# An antibody against a SAV_915 family protein

A protein surface that mixes oily and charged side chains poses a chemical problem: a binder gains by shielding the first from water, but pays for burying the second without a partner. This site on a SAV_915 family protein from Actinomycetes has both. Every structure and binding outcome here is predicted, and none is measured.

Target: MAVPAHFPPVIYVPCVQSAATPNDATVRLRTTRDGRSALLVLSALDRLHTCVGPDEPWLVMPTERLMTVRESVSIDLVLLDVVVPQNEWAAPS

Starting antibody variable domains: VH: QVQLQQSGPRLVRPSQTLSLTCAISGDSISKGNIAWSWIRQSPSRGLEWLGRTAVFALFANDYAVSVKSRITVNPDTSRNQFTLQLNSVTPEDTALYYCAREPVYDDGTPIAFDYWGQGTLVTVSS VL: QSALTQPASVSGSPGQSITISCTGTSSNNIEGYDVSWYQQHPDKAPKVLLYENSKRASGVSSRFSGSKSGNTASLTISGLQAEDQADYHCSSLLPKGLIVFGGGTKLTVL

In silico complex, binder last:
């Protein structure tokens, strides 16, 4: 379960709502067309804004922490730097 | 102008590992909307999707159930290529092996195989 | 035993239309999943004809069309020509990113 060498060691992770710490946040999951639970992660903050919009709540974590997150959250697929259509972006709050 | 060029041995002994390489030109293995797959064909089984790799993703059911205990598909980003390793082969693994480009939707869901390699006939026998 | 059922062979005369079916099994229901179609001439790699059930790949003649109803997808070739003589394969997505193929159909143009 090692992180591949080309994968960033630190990732930006979309959340359902803003939180002060990673322990207080719920990661935002998306359901794929083929029924997988996907976590979309971003390599940088400017990439996050380009991919999931400027209003998406987020946190930053070491990529290795995904192994711990997977113990409590069902994640079938992690996708890096994937652009989400604007009609699916979080609304301003 | 995308081209997939296959290489690897054509004769493999039972119990050994079948290894094939697919070199990509006219495209990049690192693209975020493209996965890369291996498919084989035999007279008795027809076409069988075996598995895929994608550098933009972690964890998925990236291997067919029938081979998932024996298969690995790995990217080599520095050489713009990807490999198939199929362990513990038997004569039932004798087939024509293809690599293929597999575009995906923005959620990682596969679309189709739009470019194929030339095929490598691999025989497994003693 | 193929994951999707296709007729083993079909035949037609030049100028006619033919239809090749692709049906899911009880363990591989394709309703709600996208089907693709591939043409394969002897000694050549498959070539994608259709994806998303009915969309033609770049450079594919409008004589090739596709549809899907329930658990059955169909490829129709109109205005049959001698060069259409080939094997035809369907494929479908399954849940969780898996992909399966039909057993293939040999089309003979008489």
């Amino acid at each position: 379960m090692a992180v591949p060498a080309h994968f960033p060691p630190v990732i930006y992770v979309p959340c359902v709502q803003s939180a002060a710490t990673p322990n207080d946040a719920t990661v935002r999951l998306r359901t794929t067309r083929d029924g997988r639970s996907a976590l979309l992660v971003l390599s940088a903050l400017d990439r996050l804004h380009t991919c999931v919009g400027p209003d998406e709540p987020w946190l930053v974590m070491p990529t290795e922490r995904l192994m711990t997150v997977r113990e409590s959250v069902s994640i079938d697929l992690v996708l890096l730097d994937v652009v989400v259509p604007q009609n699916e972006w979080a609304a301003p709050s | 102008q995308v081209q997939l060029q296959q290489s690897g041995p054509r004769l493999v002994r039972p119990s050994q590992t079948l290894s094939l390489t697919c070199a990509i030109s006219g495209d990049s293995i690192s693209k975020g909307n493209i996965a890369w797959s291996w498919i084989r064909q035999s007279p008795s089984r027809g076409l069988e999707w075996l598995g895929r790799t994608a550098v933009f993703a972690l964890f998925a059911n990236d291997y067919a159930v029938s081979v998932k205990s024996r298969i690995t598909v790995n990217p080599d980003t520095s050489r713009n290529q990807f490999t198939l390793q199929l362990n513990s082969v038997t004569p039932e693994d004798t087939a024509l092996y293809y690599c293929a480009r597999e575009p995906v939707y923005d959620d990682g869901t596969p679309i189709a195989f739009d470019y194929w390699g030339q095929g490598t006939l691999v025989t497994v026998s003693s | 035993q193929s994951a999707l059922t296709q007729p083993a062979s079909v035949s037609g005369s030049p100028g006619q239309s033919i239809t090749i079916s692709c049906t899911g099994t009880s363990s591989n229901n394709i309703e709600g999943y996208d089907v693709s179609w591939y043409q394969q001439h002897p000694d050549k790699a498959p070539k994608v004809l259709l994806y998303e059930n009915s969309k033609r790949a770049s450079g594919v003649s409008s004589r090739f069309s596709g549809s899907k109803s329930g658990n059955t997808a169909s490829l129709t070739i109109s205005g049959l020509q001698a060069e259409d003589q080939a094997d035809y394969h369907c494929s479908s997505l399954l849940p969780k990113g898996l992909i399966v193929f039909g057993g293939g159909t040999k089309l003979t143009v008489l």

Numbering is sequential along each chain. Antibody residues are marked heavy or light, and unmarked residues belong to the target. Each round mutates the template, the best design so far, and is compared with it.

## The heavy-chain loops CDR-H2 and CDR-H3

Round 1 changes heavy leucine 58 to tyrosine, aspartate 106 to glutamate and threonine 109 to glycine. The leucine rests on Pro4, Phe7 and Val78, the aspartate grazes the area around Val82, and the threonine meets Arg33 and Asp34. Predicted binding is weaker. The antibody shifts, and the tyrosine trades Phe7 for Ala2 and Arg70. Glycine loses the threonine's hydrogen bond to the Arg33 backbone, so either loop could be responsible.

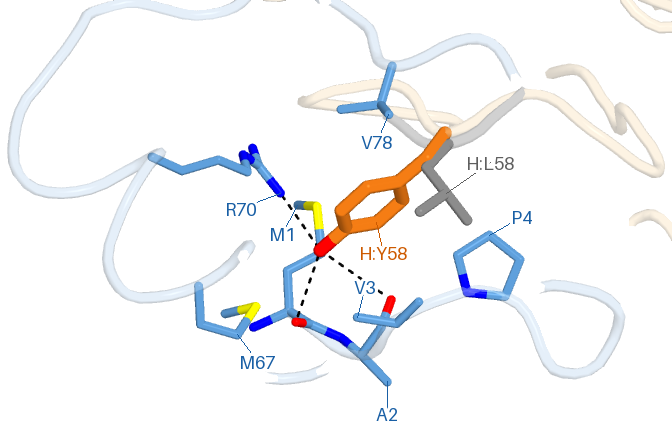
Heavy leucine 58 to tyrosine near Pro4, Arg70 and Val78, with the old side chain gray, the new one orange and target residues blue. Only one of the repeated predictions is pictured each time, with dashes for its possible hydrogen bonds; some don't hold up in repeat predictions, and the text doesn't count them.

Round 2 changes heavy alanine 57 to tyrosine, leucine 58 to aspartate and phenylalanine 59 to glutamate. Flanking the leucine, the alanine skims Leu77 through Leu79 and the phenylalanine touches Met1 and Arg70. The predicted effect is strongly negative, and no reliable complex emerges. Two acids probably suit this largely nonpolar patch poorly, though the tyrosine may contribute.

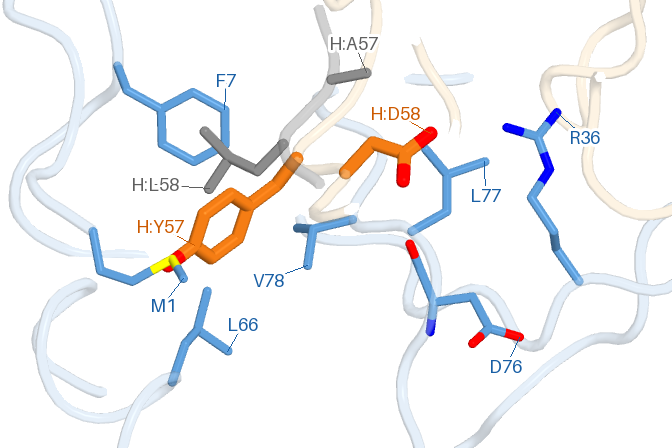
Heavy leucine 58 to aspartate and alanine 57 to tyrosine, overlaid on the template's pose near Phe7, Leu77 and Val78.

In round 3, heavy valine 55 to isoleucine enlarges a residue that touches His6 and hydrogen-bonds to it through the backbone. Predicted binding is essentially unchanged, and the template stays. Both contacts survive, suggesting that the extra carbon adds little.

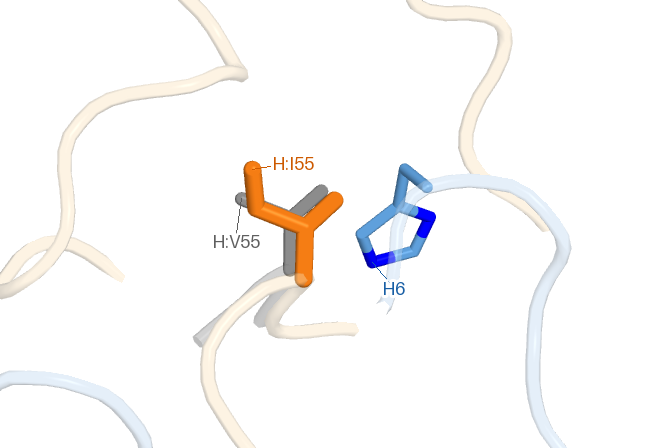
Heavy valine 55 to isoleucine beside His6.

Round 4 tries heavy phenylalanine 59 to methionine, replacing the ring against Met1 and Arg70. This is expected to reduce affinity. Methionine only brushes Asp76 and Leu77, so a flexible nonpolar chain seems a poor substitute for a broad aromatic face.

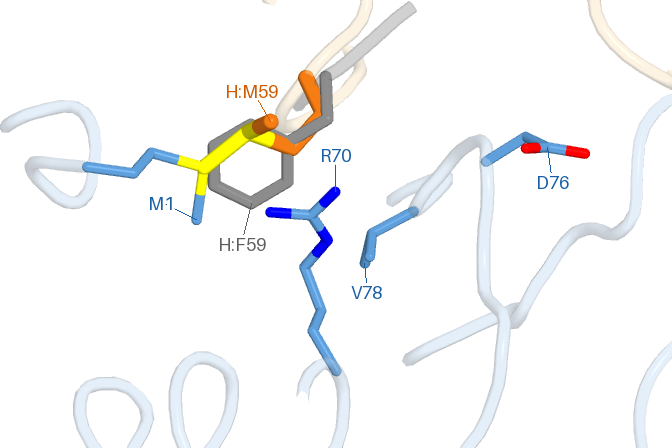
Heavy phenylalanine 59 to methionine near Met1, Arg70 and Asp76.

Round 5 changes heavy alanine 57 to threonine, where the methyl group skims the strand from Leu77 to Leu79. The predicted effect is positive, and the mutation joins the template. Threonine makes only faint contact with Phe7, Val78 and Leu79, which does not explain the gain. Its branched side chain may favor an extended backbone alongside the target strand.

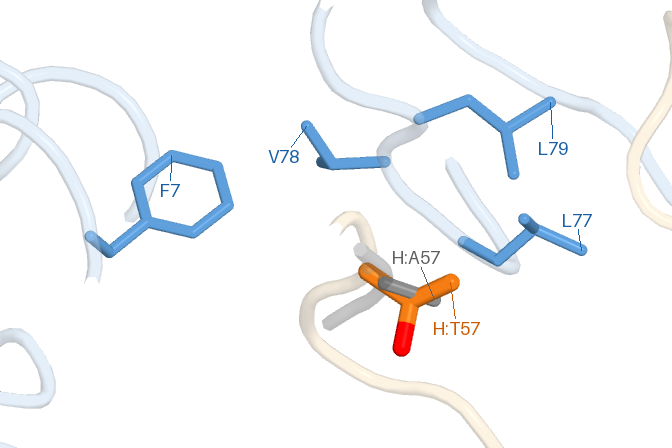
Heavy alanine 57 to threonine beside Phe7, Leu77, Val78 and Leu79.

Round 6 combines heavy asparagine 33 to threonine, phenylalanine 59 to lysine and threonine 109 to arginine. The asparagine has no steady partner, the ring now lies against Leu66, Met67, Arg70 and Val78, and heavy Thr109 meets Arg33 and Asp34. Predicted binding is much weaker, with no dependable pose. New positive charges near Arg70 and Arg33 are plausible causes, but cannot be separated.

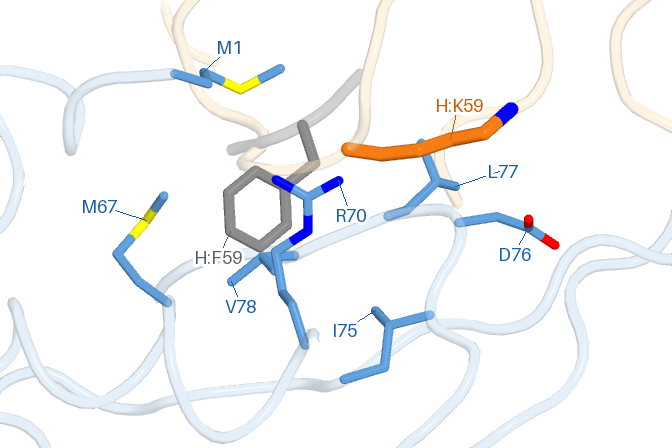
Heavy phenylalanine 59 to lysine near Met67, Arg70 and Val78.

Round 7 makes heavy aspartate 106 to valine, replacing an acid that forms a salt bridge with Arg33 in this template. The predicted effect is negative. Valine merely grazes Leu79, Val82 and Val83, and heavy Asp107 also loses its bridge to Arg33. Such sparse packing apparently cannot repay the lost charge pairing.

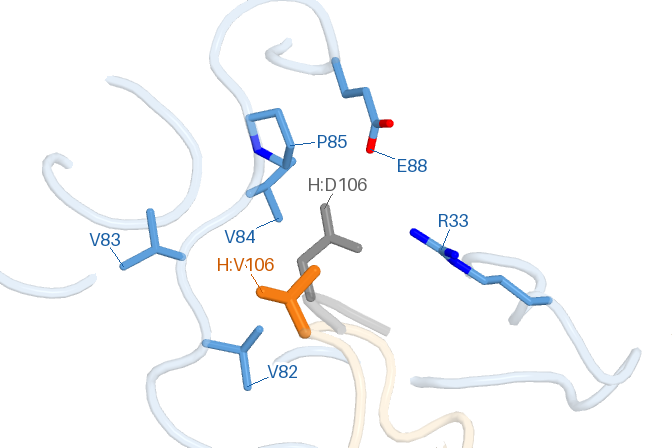
Heavy aspartate 106 to valine near Arg33, Val82 and Val83.

In round 8, heavy phenylalanine 59 to glutamate replaces the ring that covers Leu66, Met67, Arg70 and Val78. The mutation is expected to reduce affinity sharply. Glutamate forms a salt bridge with Arg70, but that seems worth much less than the nonpolar packing it gives up.

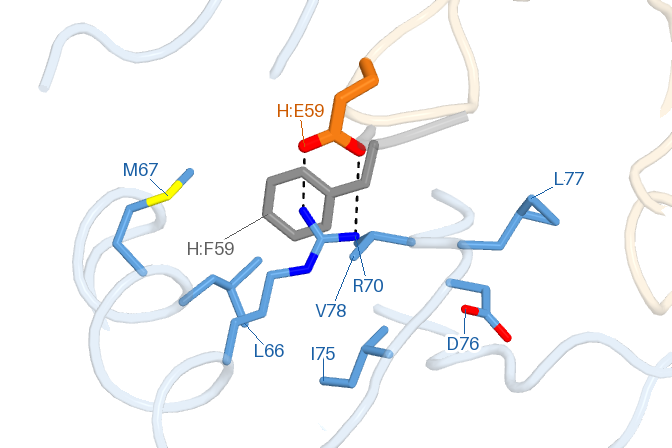
Heavy phenylalanine 59 to glutamate among Leu66, Met67, Arg70 and Val78.

Round 9 changes heavy leucine 58 to glutamate, at the contact with Pro4, Phe7 and Val78. Predicted binding is far weaker. Glutamate keeps those neighbors and the backbone hydrogen bond to Val78, while heavy Phe56 loses its backbone bond to Leu80. The likely cost is stripping water from a charge in nonpolar surroundings.

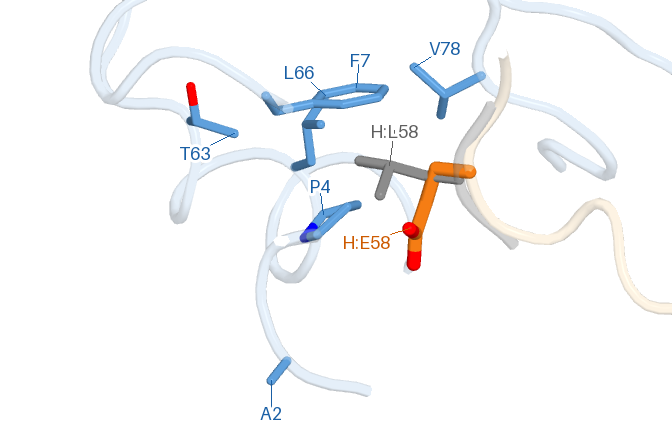
Heavy leucine 58 to glutamate against Pro4, Phe7 and Val78.

Round 10 joins heavy leucine 58 to phenylalanine, aspartate 106 to glycine and threonine 109 to phenylalanine. The leucine occupies the Phe7 patch, and the other two engage Arg33. The predicted effect is strongly negative. The antibody cannot be placed reliably, so contacts offer no explanation.

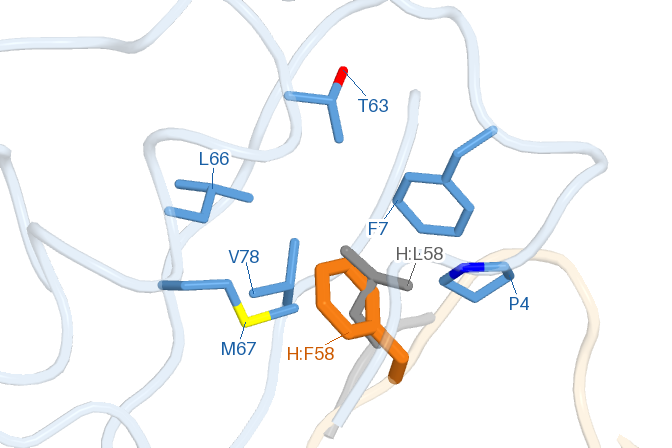
Heavy leucine 58 to phenylalanine near Pro4, Phe7, Leu66 and Val78.

Round 11 tries heavy alanine 60 to leucine, where the alanine just reaches Asp76 and Leu77. This is expected to enhance affinity, and it is carried forward. Leucine settles against Leu77, probably extending the buried nonpolar surface. Nearby, heavy Phe59 gains contact with Met1, and heavy Asp62 forms a salt bridge with Arg36.

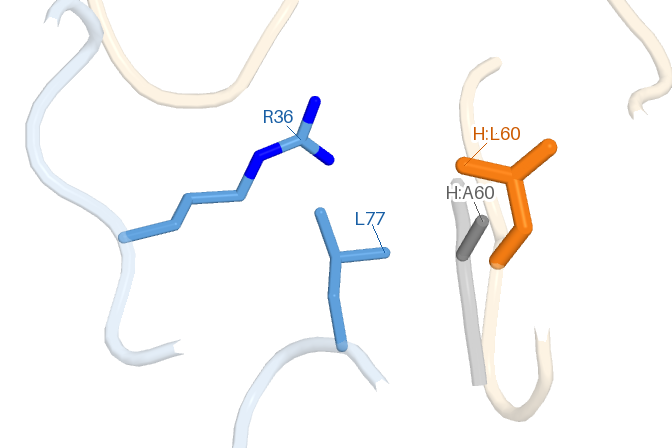
Heavy alanine 60 to leucine beside Arg36 and Leu77.

## The light-chain loop near Asp34

Round 12 changes light proline 95 to serine, at a glancing contact between CDR-L3 and Asp34. The predicted effect is neutral, and the proline stays. Serine touches Asp34 just as faintly, consistent with a peripheral position.

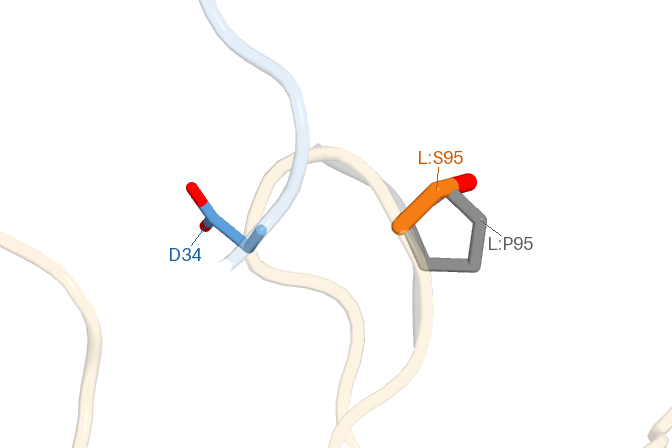
Light proline 95 to serine near Asp34.

In round 13, light leucine 94 to arginine alters another residue at the edge of Asp34. Predicted binding is weaker. Arginine forms no salt bridge with that acid, and heavy Phe56 loses its Leu79 contact and its backbone bond to Leu80. The cost may therefore be indirect.

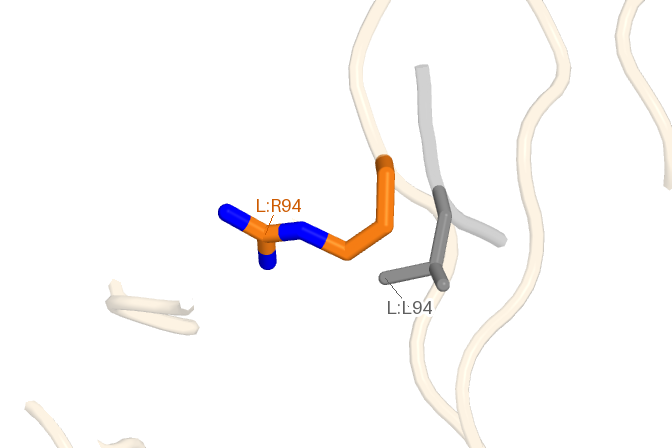
Light leucine 94 to arginine, with no target residue close enough to draw.

## CDR-H2 against Pro4 and Phe7

Round 14 repeats heavy leucine 58 to glutamate on the current template, where the leucine still rests on Pro4, Phe7 and Val78. It is expected to reduce affinity greatly. This time close packing disappears, along with the loop's backbone bonds to Val78 and Leu80, again suggesting that this patch tolerates charge poorly.

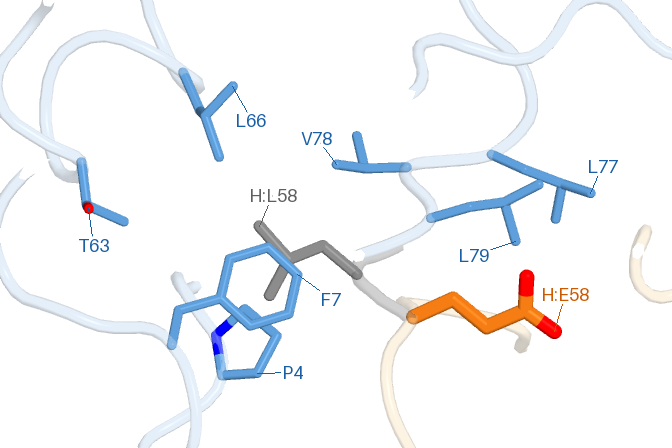
Heavy leucine 58 to glutamate near Phe7, Leu77, Val78 and Leu79.

Round 15 makes heavy leucine 58 to phenylalanine alone, on the same patch. Predicted binding is much weaker. Yet the ring keeps the leucine's contacts and adds Met1, Val3 and Leu66, so the contacts do not explain the loss. The position may need leucine's size and shape as well as its oiliness.

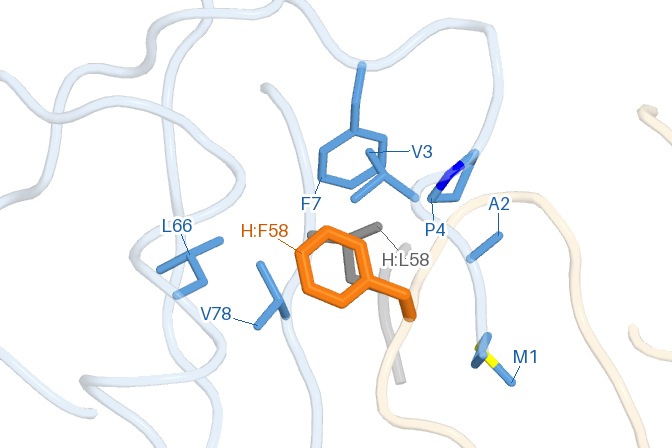
Heavy leucine 58 to phenylalanine among Met1, Val3, Pro4, Phe7, Leu66 and Val78.

## CDR-H3 and the neighboring light-chain loops

Round 16 combines heavy alanine 112 to proline, light alanine 57 to proline and light leucine 94 to arginine. Neither alanine contacts the target consistently, and the leucine brushes Asp34. Predicted binding is about the same, so the template stands. The prolines stay clear of the target and the arginine remains marginal, while light Asp34 gains a salt bridge to the target's Arg33. Given round 13, the prolines may offset the arginine's cost.

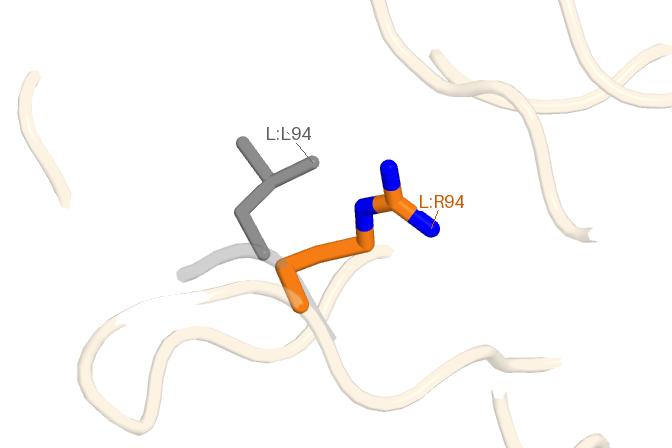
Light leucine 94 to arginine, with no target residue within drawing range.

Round 17 combines heavy threonine 109 to glutamine with heavy alanine 112 to proline and light alanine 57 to proline. Only the threonine engages the target, touching and hydrogen-bonding to Arg33 and Asp34. The predicted effect is positive, and all three are kept. Glutamine has no lasting contact, heavy Pro112 grazes Arg33, and light Pro57 stays clear. The antibody shifts, bringing heavy Asn33 onto Val82 and heavy Phe56 onto His6 and Phe7. The gain may come from this repositioning, but no single mutation can be credited.

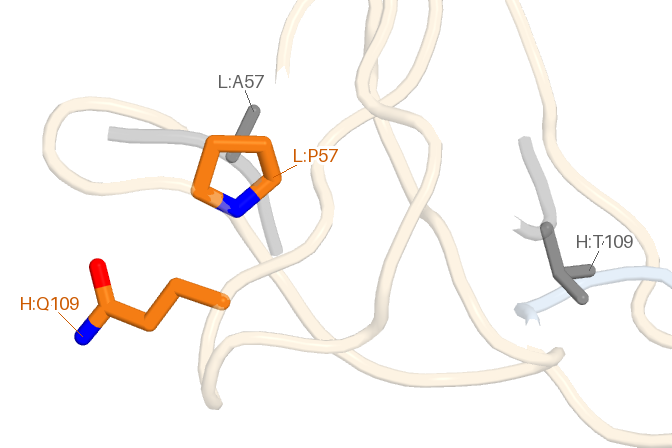
Heavy threonine 109 to glutamine and light alanine 57 to proline, with the old antibody overlaid on the new pose and no target residue close enough to draw.

## The whole interface

The best design comes from round 17, and its predicted binding is far stronger than at the start. It carries heavy Thr57, Leu60, Gln109 and Pro112, together with light Pro57.

Final sequences: VH: QVQLQQSGPRLVRPSQTLSLTCAISGDSISKGNIAWSWIRQSPSRGLEWLGRTAVFTLFLNDYAVSVKSRITVNPDTSRNQFTLQLNSVTPEDTALYYCAREPVYDDGQPIPFDYWGQGTLVTVSS VL: QSALTQPASVSGSPGQSITISCTGTSSNNIEGYDVSWYQQHPDKAPKVLLYENSKRPSGVSSRFSGSKSGNTASLTISGLQAEDQADYHCSSLLPKGLIVFGGGTKLTVL

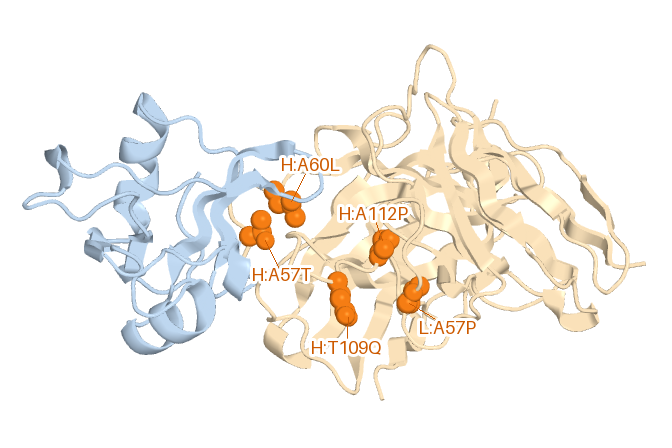
The final complex, with the target pale blue, the antibody pale orange and the mutated side chains as orange spheres.

The predictions favor a CDR-H2 that pairs its backbone with Val78 and Leu80 and covers the surrounding nonpolar surface. That means leucine at heavy 58 against Pro4 and Phe7, an aromatic ring at heavy 59 against Met67 and Arg70, threonine at heavy 57, and leucine at heavy 60 on Leu77. Heavy Phe56 and Tyr105 also pack broadly in the final model, though neither is varied.

Near Arg33, the predictions prefer aspartate to valine at heavy 106, and favor heavy Gln109 with the two prolines as a set. They argue against an acid or a bulky ring at heavy 58, a charge or a flexible chain at heavy 59, and arginine on its own at light 94. On this surface, a side chain that fits is expected to matter more than extra contacts or an added salt bridge.